Client: What surface does the binder cover on this Abi family protein from Lachnospiraceae?

Target: MQTPKKFSSFSDQVFWISDEKGIKIKDREYAEEMLRQIGYFPLMGGYKHLFRISNTKKYKVGTSFEEIVSLYKFDAELRELFFKYLLQIERQMRSLMSYYFTEMYGTVSICSH

Starting binder: MPSIKDILKDAFRQFRKQVREFIKNNSNSGTLNEIAVRLGLKLLRKFRDLPPDEFDFDDFDEEILELLRRLR

Backbone model:
């Protein structure tokens, strides 16, 4: 039995996760809303391997969709923090390089004349 | 005007805070909390390749790993 190629409703996606993947869904309305907001692939394609039994397509006993969502949100928050501080460091590095280039250029200019 | 060392110190505090809050909110799932700690450590370690005058990353690794041990 194959799913339609063009469209799967969020309700269909919830049934696929529950029935085909064997992942527990504690709150179907919440699961549909998370699929709407985030998308099937980012949730299932990005994090499913962390909950699988090694070398199988089976998930660890008690794995729930809500756990996968919680991990996704946590990972996204950490990546946002990482980029926030990476940008601050990059800006500071540009400022330091510009400062030292000016000091070095002025020193070289004095020596060259 | 914050130094790169000050920026790194603040980053470590915020990453540690986020990991601790996640573990507190999900204390009944040891698998989920172990994964969260490993993700936090992975991101913190990406800062090791930044300029000299860095904070001691090994001390933070031990603190986070000790937090994971206490959750067992």
């Amino acid at each position: 039995m194959q799913t339609p190629k063009k469209f799967s409703s969020f309700s269909d996606q919830v049934f696929w996760i529950s029935d085909e993947k064997g992942i527990k869904i504690k709150d179907r309305e919440y699961a549909e809303e998370m699929l709407r907001q985030i998308g099937y692939f980012p949730l299932m394609g990005g994090y499913k391997h962390l909950f699988r039994i090694s070398n199988t397509k089976k998930y660890k006993v008690g794995t729930s969709f809500e756990e996968i969502v919680s991990l996704y949100k946590f990972d996204a928050e950490l990546r946002e923090l990482f980029f926030k501080y990476l940008l601050q460091i990059e800006r500071q590095m540009r400022s330091l390089m510009s400062y030292y280039f000016t000091e070095m250029y002025g020193t070289v200019s004095i020596c060259s004349h | 005007m914050p130094s790169i060392k000050d920026i790194l110190k603040d980053a470590f505090r915020q990453f540690r805070k986020q990991v601790r809050e996640f573990i507190k909110n999900n204390s009944n799932s040891g698998t989920l909390n172990e994964i969260a700690v490993r993700l936090g450590l992975k991101l913190l370690r990406k800062f090791r390749d930044l300029p000299p005058d860095e904070f001691d990353f090994d001390d933070f690794d031990e603190e986070i790993l000790e937090l994971l041990r206490r959750l067992r």

Consultant: A largely hydrophobic helical face, running from the target's Glu67 past Phe74 and Tyr85 to Met93. The binder lays its first two helices along it. Every structure and binding effect here is computed, not measured.

Client: If the starting design acquires T31Y + A36M, which way does binding move?

Consultant: Sharply downward, most likely. The binder's Thr31 grazes the target's Lys60, and its Ala36 sits against the target's Phe74. The variant has no reliable placement; added bulk may prevent a close fit.

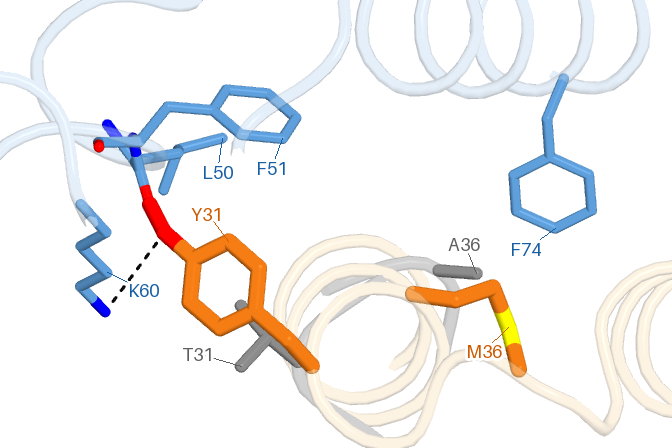
T31Y + A36M near target Lys60 and Phe74, with old side chains gray, new ones orange and target residues blue. Only one of the repeated predictions is pictured each time, with dashes for its possible hydrogen bonds; a bond that most other predictions lack is treated as absent in the text.

Client: Is I4L + F22Y affinity-enhancing, affinity-reducing or neutral?

Consultant: Strongly affinity-reducing, by prediction. Ile4 rests on the target's Gln92 and Met93, Phe22 on its Ser70 and Phe74. Altered branching or an extra hydroxyl could disturb that packing, but the new pose is uncertain.

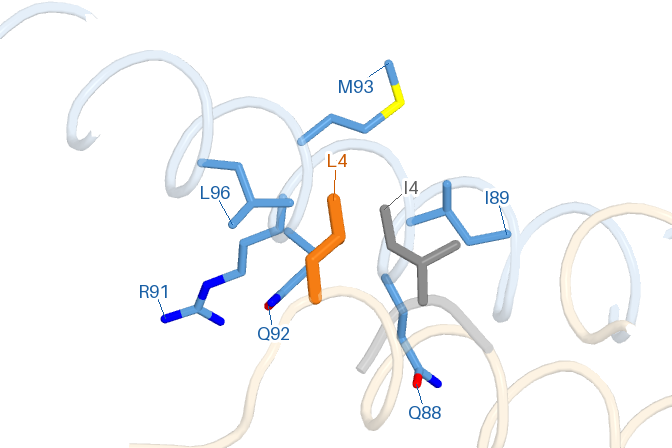
I4L, overlaid on the earlier pose, near target Gln92 and Met93.

Client: Where does affinity go with I4Y + A36W?

Consultant: Far downward in the model, with no dependable pose. Large rings may crowd the target's Met93 and Phe74, where isoleucine and alanine fit.

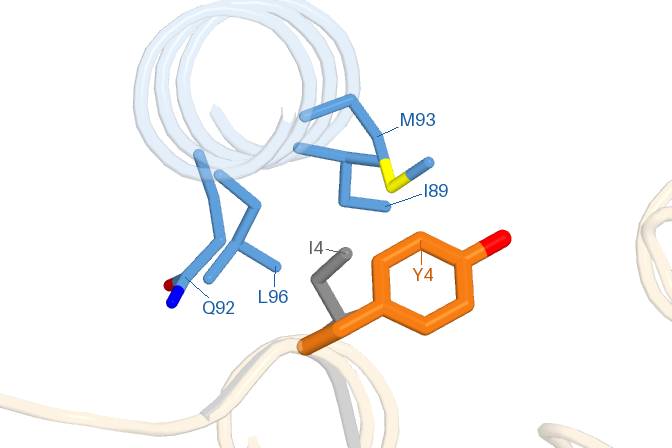
I4Y near target Gln92 and Met93.

Client: Does Q18P + I35T raise binding?

Consultant: No, it is predicted to lower it, and the docking becomes unclear. Proline may distort the first helix over the target's Leu78, while threonine offers less nonpolar surface to its Leu50, Phe51 and Leu71.

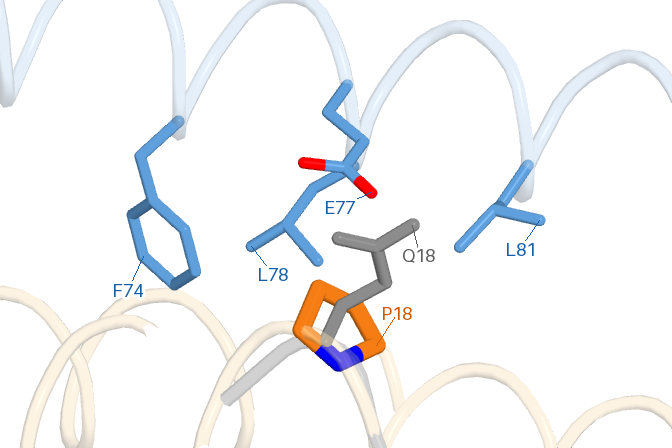
Q18P near target Leu78 and Leu81.

Client: True or false: D10Q + F15V + F22M costs binding.

Consultant: True, the predicted loss is large. Asp10 hydrogen-bonds to the target's Tyr85, and the phenylalanines cover its Phe74, Leu81 and Phe82. Without a settled pose, the changes cannot be told apart.

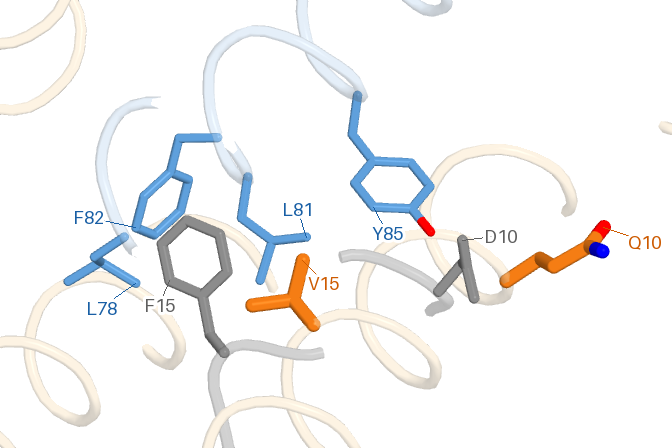
F15V and D10Q near target Leu81, Phe82 and Tyr85.

Client: Suppose we introduce F15L + E21R. What happens?

Consultant: Binding likely improves, so this becomes the working design. Leu15 keeps the target's Leu81 but releases Phe82, and the binder's Leu39 picks up the target's Phe74. Arg21 has no steady partner, though arginine generally suits helices. The contacts don't clearly explain the gain.

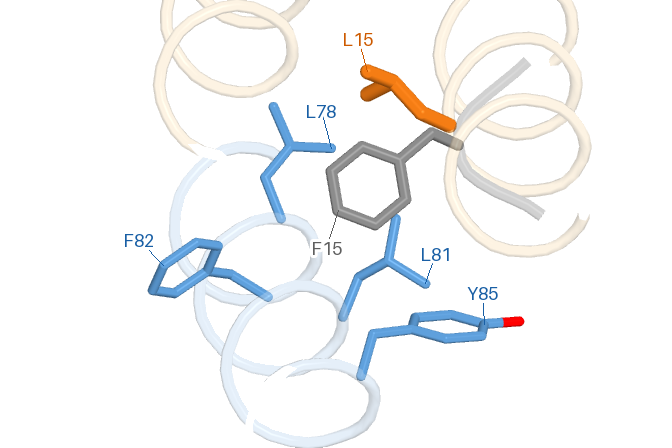
F15L near target Leu81 and Phe82.

Client: If the working design acquires L8K + F22M + E34F, where does binding go?

Consultant: Steeply downward, most likely, with no credible pose. Lys8 puts a charge where leucine meets the target's Ile89, Met22 removes a ring from its Phe74, and Phe34 removes an acid near its Lys60. Any could contribute.

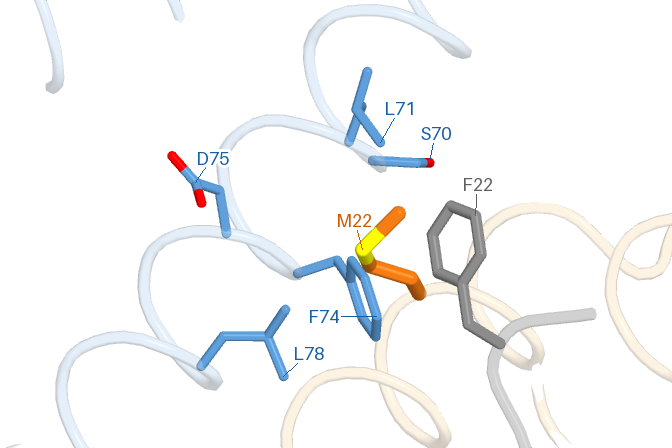
F22M, overlaid on the earlier pose, near target Ser70 and Phe74.

Client: How would you categorise I7L + S29K?

Consultant: Affinity-reducing, in the model. Leu7 keeps the target's Gln88 and Ile89 but loses Tyr85. Lys29 gives up serine's hydrogen bond to the target's Glu67 and approaches its Lys26, probably adding repulsion.

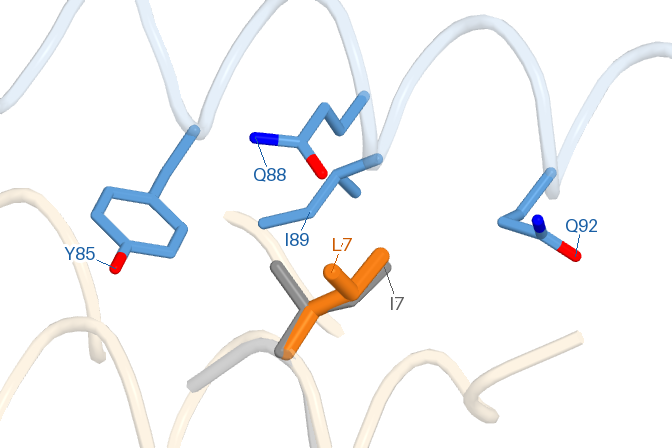
I7L near target Tyr85, Gln88 and Ile89.

Client: Which direction does affinity take with Q14E + P51Y?

Consultant: Upward, as predicted, and both changes carry forward. Still touching the target's Leu81, Glu14 adds a salt bridge to Lys84 and a hydrogen bond to Tyr85. In the binder's loop, Pro51 only brushes the target's Ile89, whereas Tyr51 packs against both Leu86 and Ile89. Either gain may outweigh losses such as the binder's Asp10 hydrogen bond.

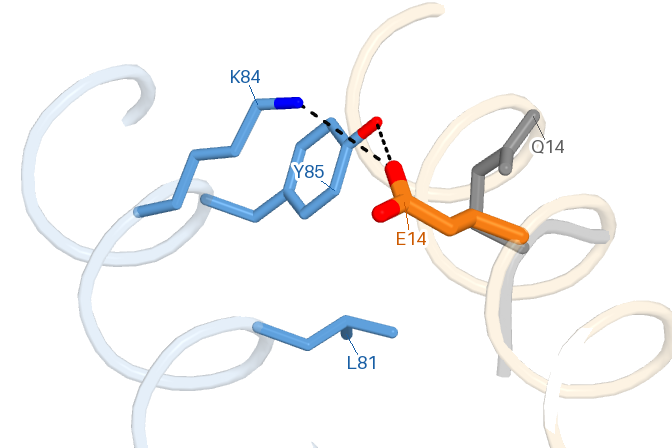
Q14E near target Leu81, Lys84 and Tyr85.

Client: Say whether Q18I + K42R + L44F raises binding.

Consultant: It doesn't; predicted binding is flat, so none carries forward. Ile18 packs against the target's Phe74, Glu77 and Leu81, which glutamine only skims. Arg42 trades packing on the target's Ile53 for a salt bridge to Asp75. Phe44 finds no lasting partner. New contacts need not bring a net gain.

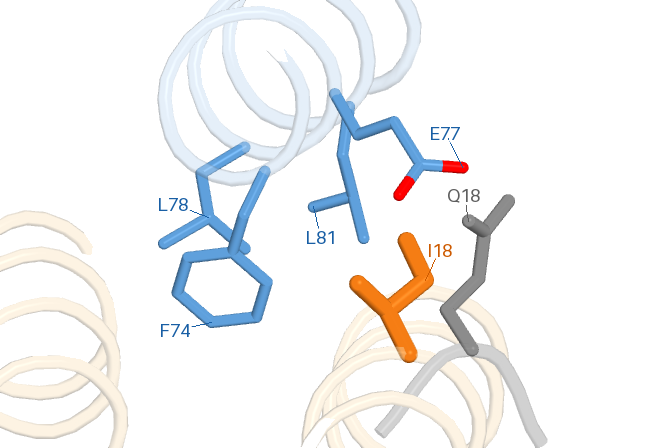
Q18I near target Phe74, Glu77 and Leu81.

Client: True or false: A36Y + K42L sacrifices binding.

Consultant: True, heavily so in the prediction, and no convincing complex forms. Leu42 replaces a lysine lying against the target's Ile53. Every trial enlarging the binder's Ala36 has fared badly, suggesting little room beside the target's Phe74, although none isolates that change.

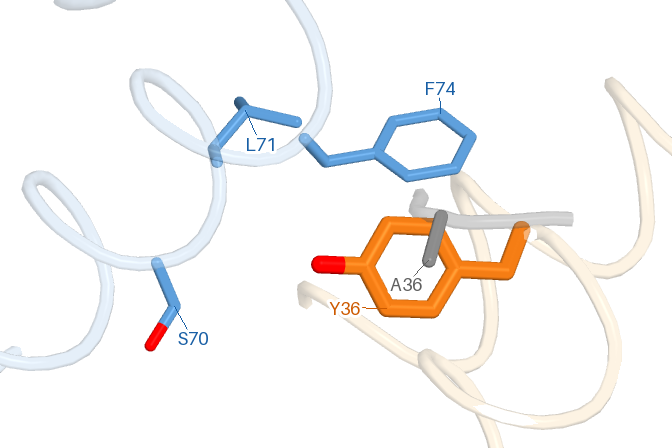
A36Y near target Ser70, Leu71 and Phe74.

Client: What would N33Q + L39Y + L44F do?

Consultant: Likely improve binding, and all three enter the working design. Leu39 touches the target's Leu50 and Phe74; Tyr39 spans Leu71, Phe74 and Asp75. A ring with a polar tip suits that mixed patch. Positions 33 and 44 make no steady contact before or after, so Tyr39 is the plausible, unproven source.

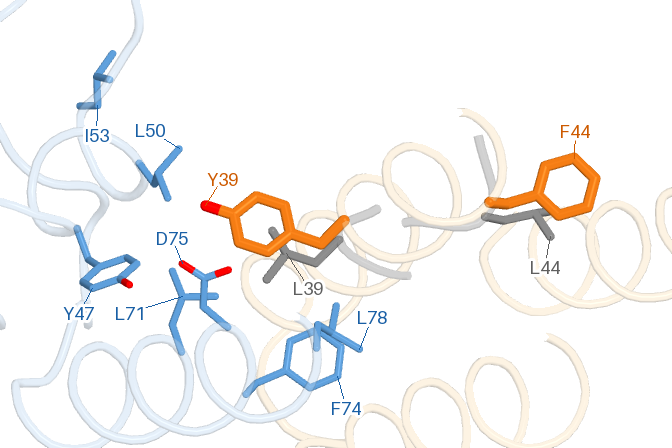
L39Y and L44F, with target Leu71, Phe74 and Asp75.

Client: If we add E54L + E63N, which way does binding move?

Consultant: A long way down, most likely. Neither position, in the binder's loop and third helix, holds onto the target. Elsewhere, the binder's Ala36 and Tyr39 lose the target's Phe74 and Leu71 respectively, while other contacts appear. Any cause seems indirect.

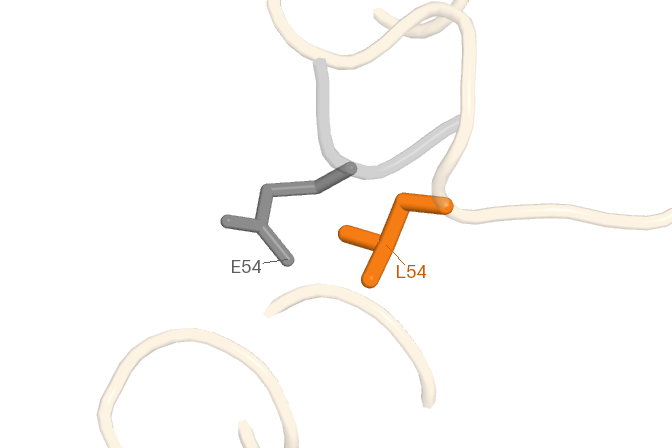
E54L, with the old binder overlaid on the new pose and no target residue close enough to draw.

Client: Which category fits S29D + L43Q?

Consultant: Affinity-reducing, by prediction. Asp29 replaces a hydrogen bond with a like charge beside the target's Glu67. Polar Gln43 keeps the target's Phe82 but loses Leu78. Both look like poor chemical matches.

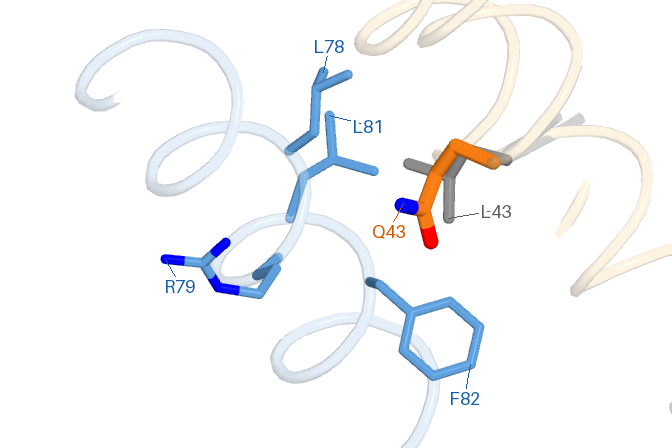
L43Q near target Leu78 and Phe82.

Client: Where does affinity head with Q18V + L32H?

Consultant: Far downward, in the model. Val18 shifts from the target's Leu81 to Phe74 and Glu77. His32 retains leucine's partners, the target's Phe51 and Glu67, and hydrogen-bonds to the Glu67 backbone. But the binder's Ser29 loses its bond to Glu67, and a polar ring may suit this spot poorly.

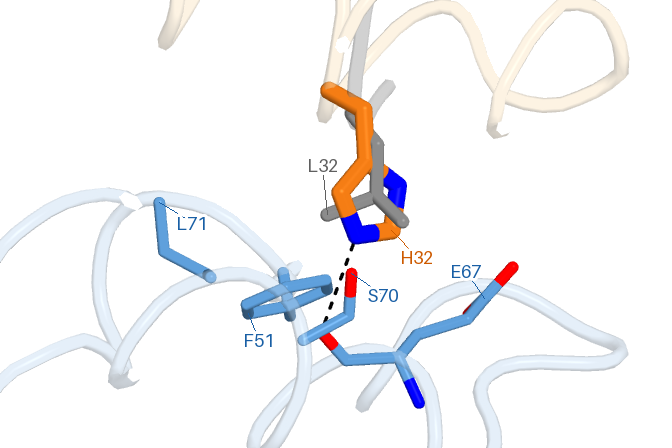
L32H near target Phe51 and Glu67.

Client: Does E54L + D61E raise binding?

Consultant: No, computed binding holds level, and neither is kept. Both positions lack steady target contacts, before and after. Leu54 seems tolerated, which points toward E63N in the earlier drop.

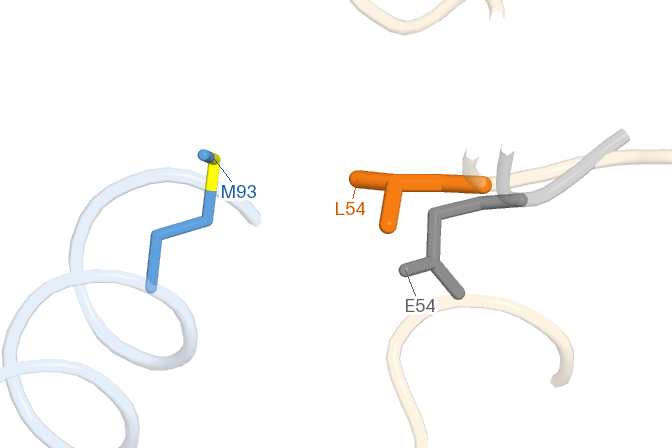
E54L with target Met93.

Client: True or false: Q18I + E54L + D59P costs binding.

Consultant: True, the expected loss is large. Ile18 adds the target's Phe74 and Glu77, while positions 54 and 59 stay out of contact. Q18I and E54L each appear in neutral trials, so Pro59 is the suspect, perhaps disrupting the binder's third helix.

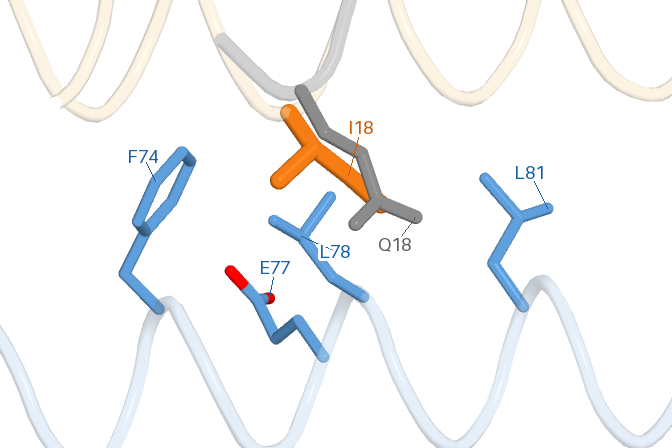
Q18I beside target Phe74, Glu77 and Leu81.

Client: Suppose P2K + Q18I goes in. What happens to binding?

Consultant: Probably little, so the working design stands. Lys2 keeps proline's hydrogen bond to the target's Gln92, which uses the binder's backbone. Ile18 again broadens its packing without evident benefit.

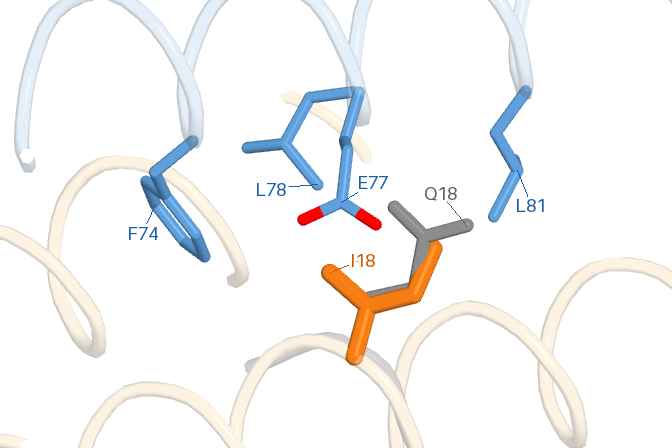
Q18I with target Phe74, Glu77, Leu78 and Leu81.

Client: Which design is best overall?

Consultant: The one carrying Q14E + F15L + E21R + N33Q + L39Y + L44F + P51Y. It has a confidently modelled interface and is predicted to bind far better than the start.

Final binder: MPSIKDILKDAFRELRKQVRRFIKNNSNSGTLQEIAVRYGLKLFRKFRDLYPDEFDFDDFDEEILELLRRLR

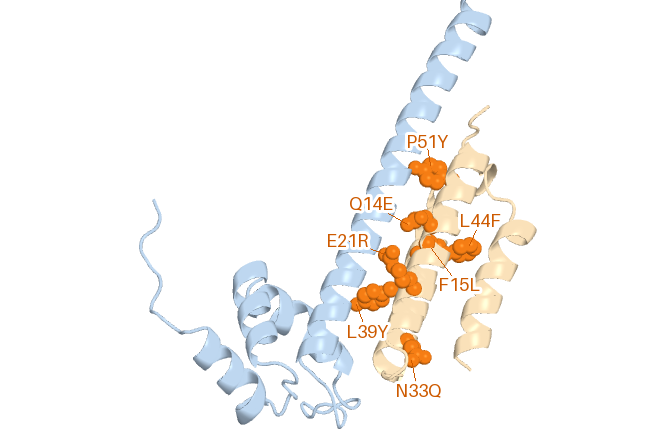
The final complex, target pale blue and binder pale orange, with changed side chains as orange spheres.

Client: So what does this target want?

Consultant: The predictions favor continuous hydrophobic cover, though changes came in groups and individual roles are inferred. At one end, the binder's Ile4, Ile7, Leu8 and Tyr51 surround the target's Ile89. Centrally, its Leu43 and Phe47 cover the target's Leu78, Phe82 and Tyr85. Around the target's Phe74, the binder does best with aromatic Phe22 and Tyr39 and tiny Ala36. Beyond them, its nonpolar Leu32 and Ile35 meet the target's Phe51 and Leu71, while neutral Ser29 hydrogen-bonds to Glu67. Glutamate suits binder position 14, although its salt bridge and hydrogen bond do not persist in the final model.

On the binder, the predictions argue against bulk at 36, either charge at 29, polar replacements for the packing leucines and isoleucines, and proline within helices. Even the third helix, which makes no steady target contact, appears sensitive to change.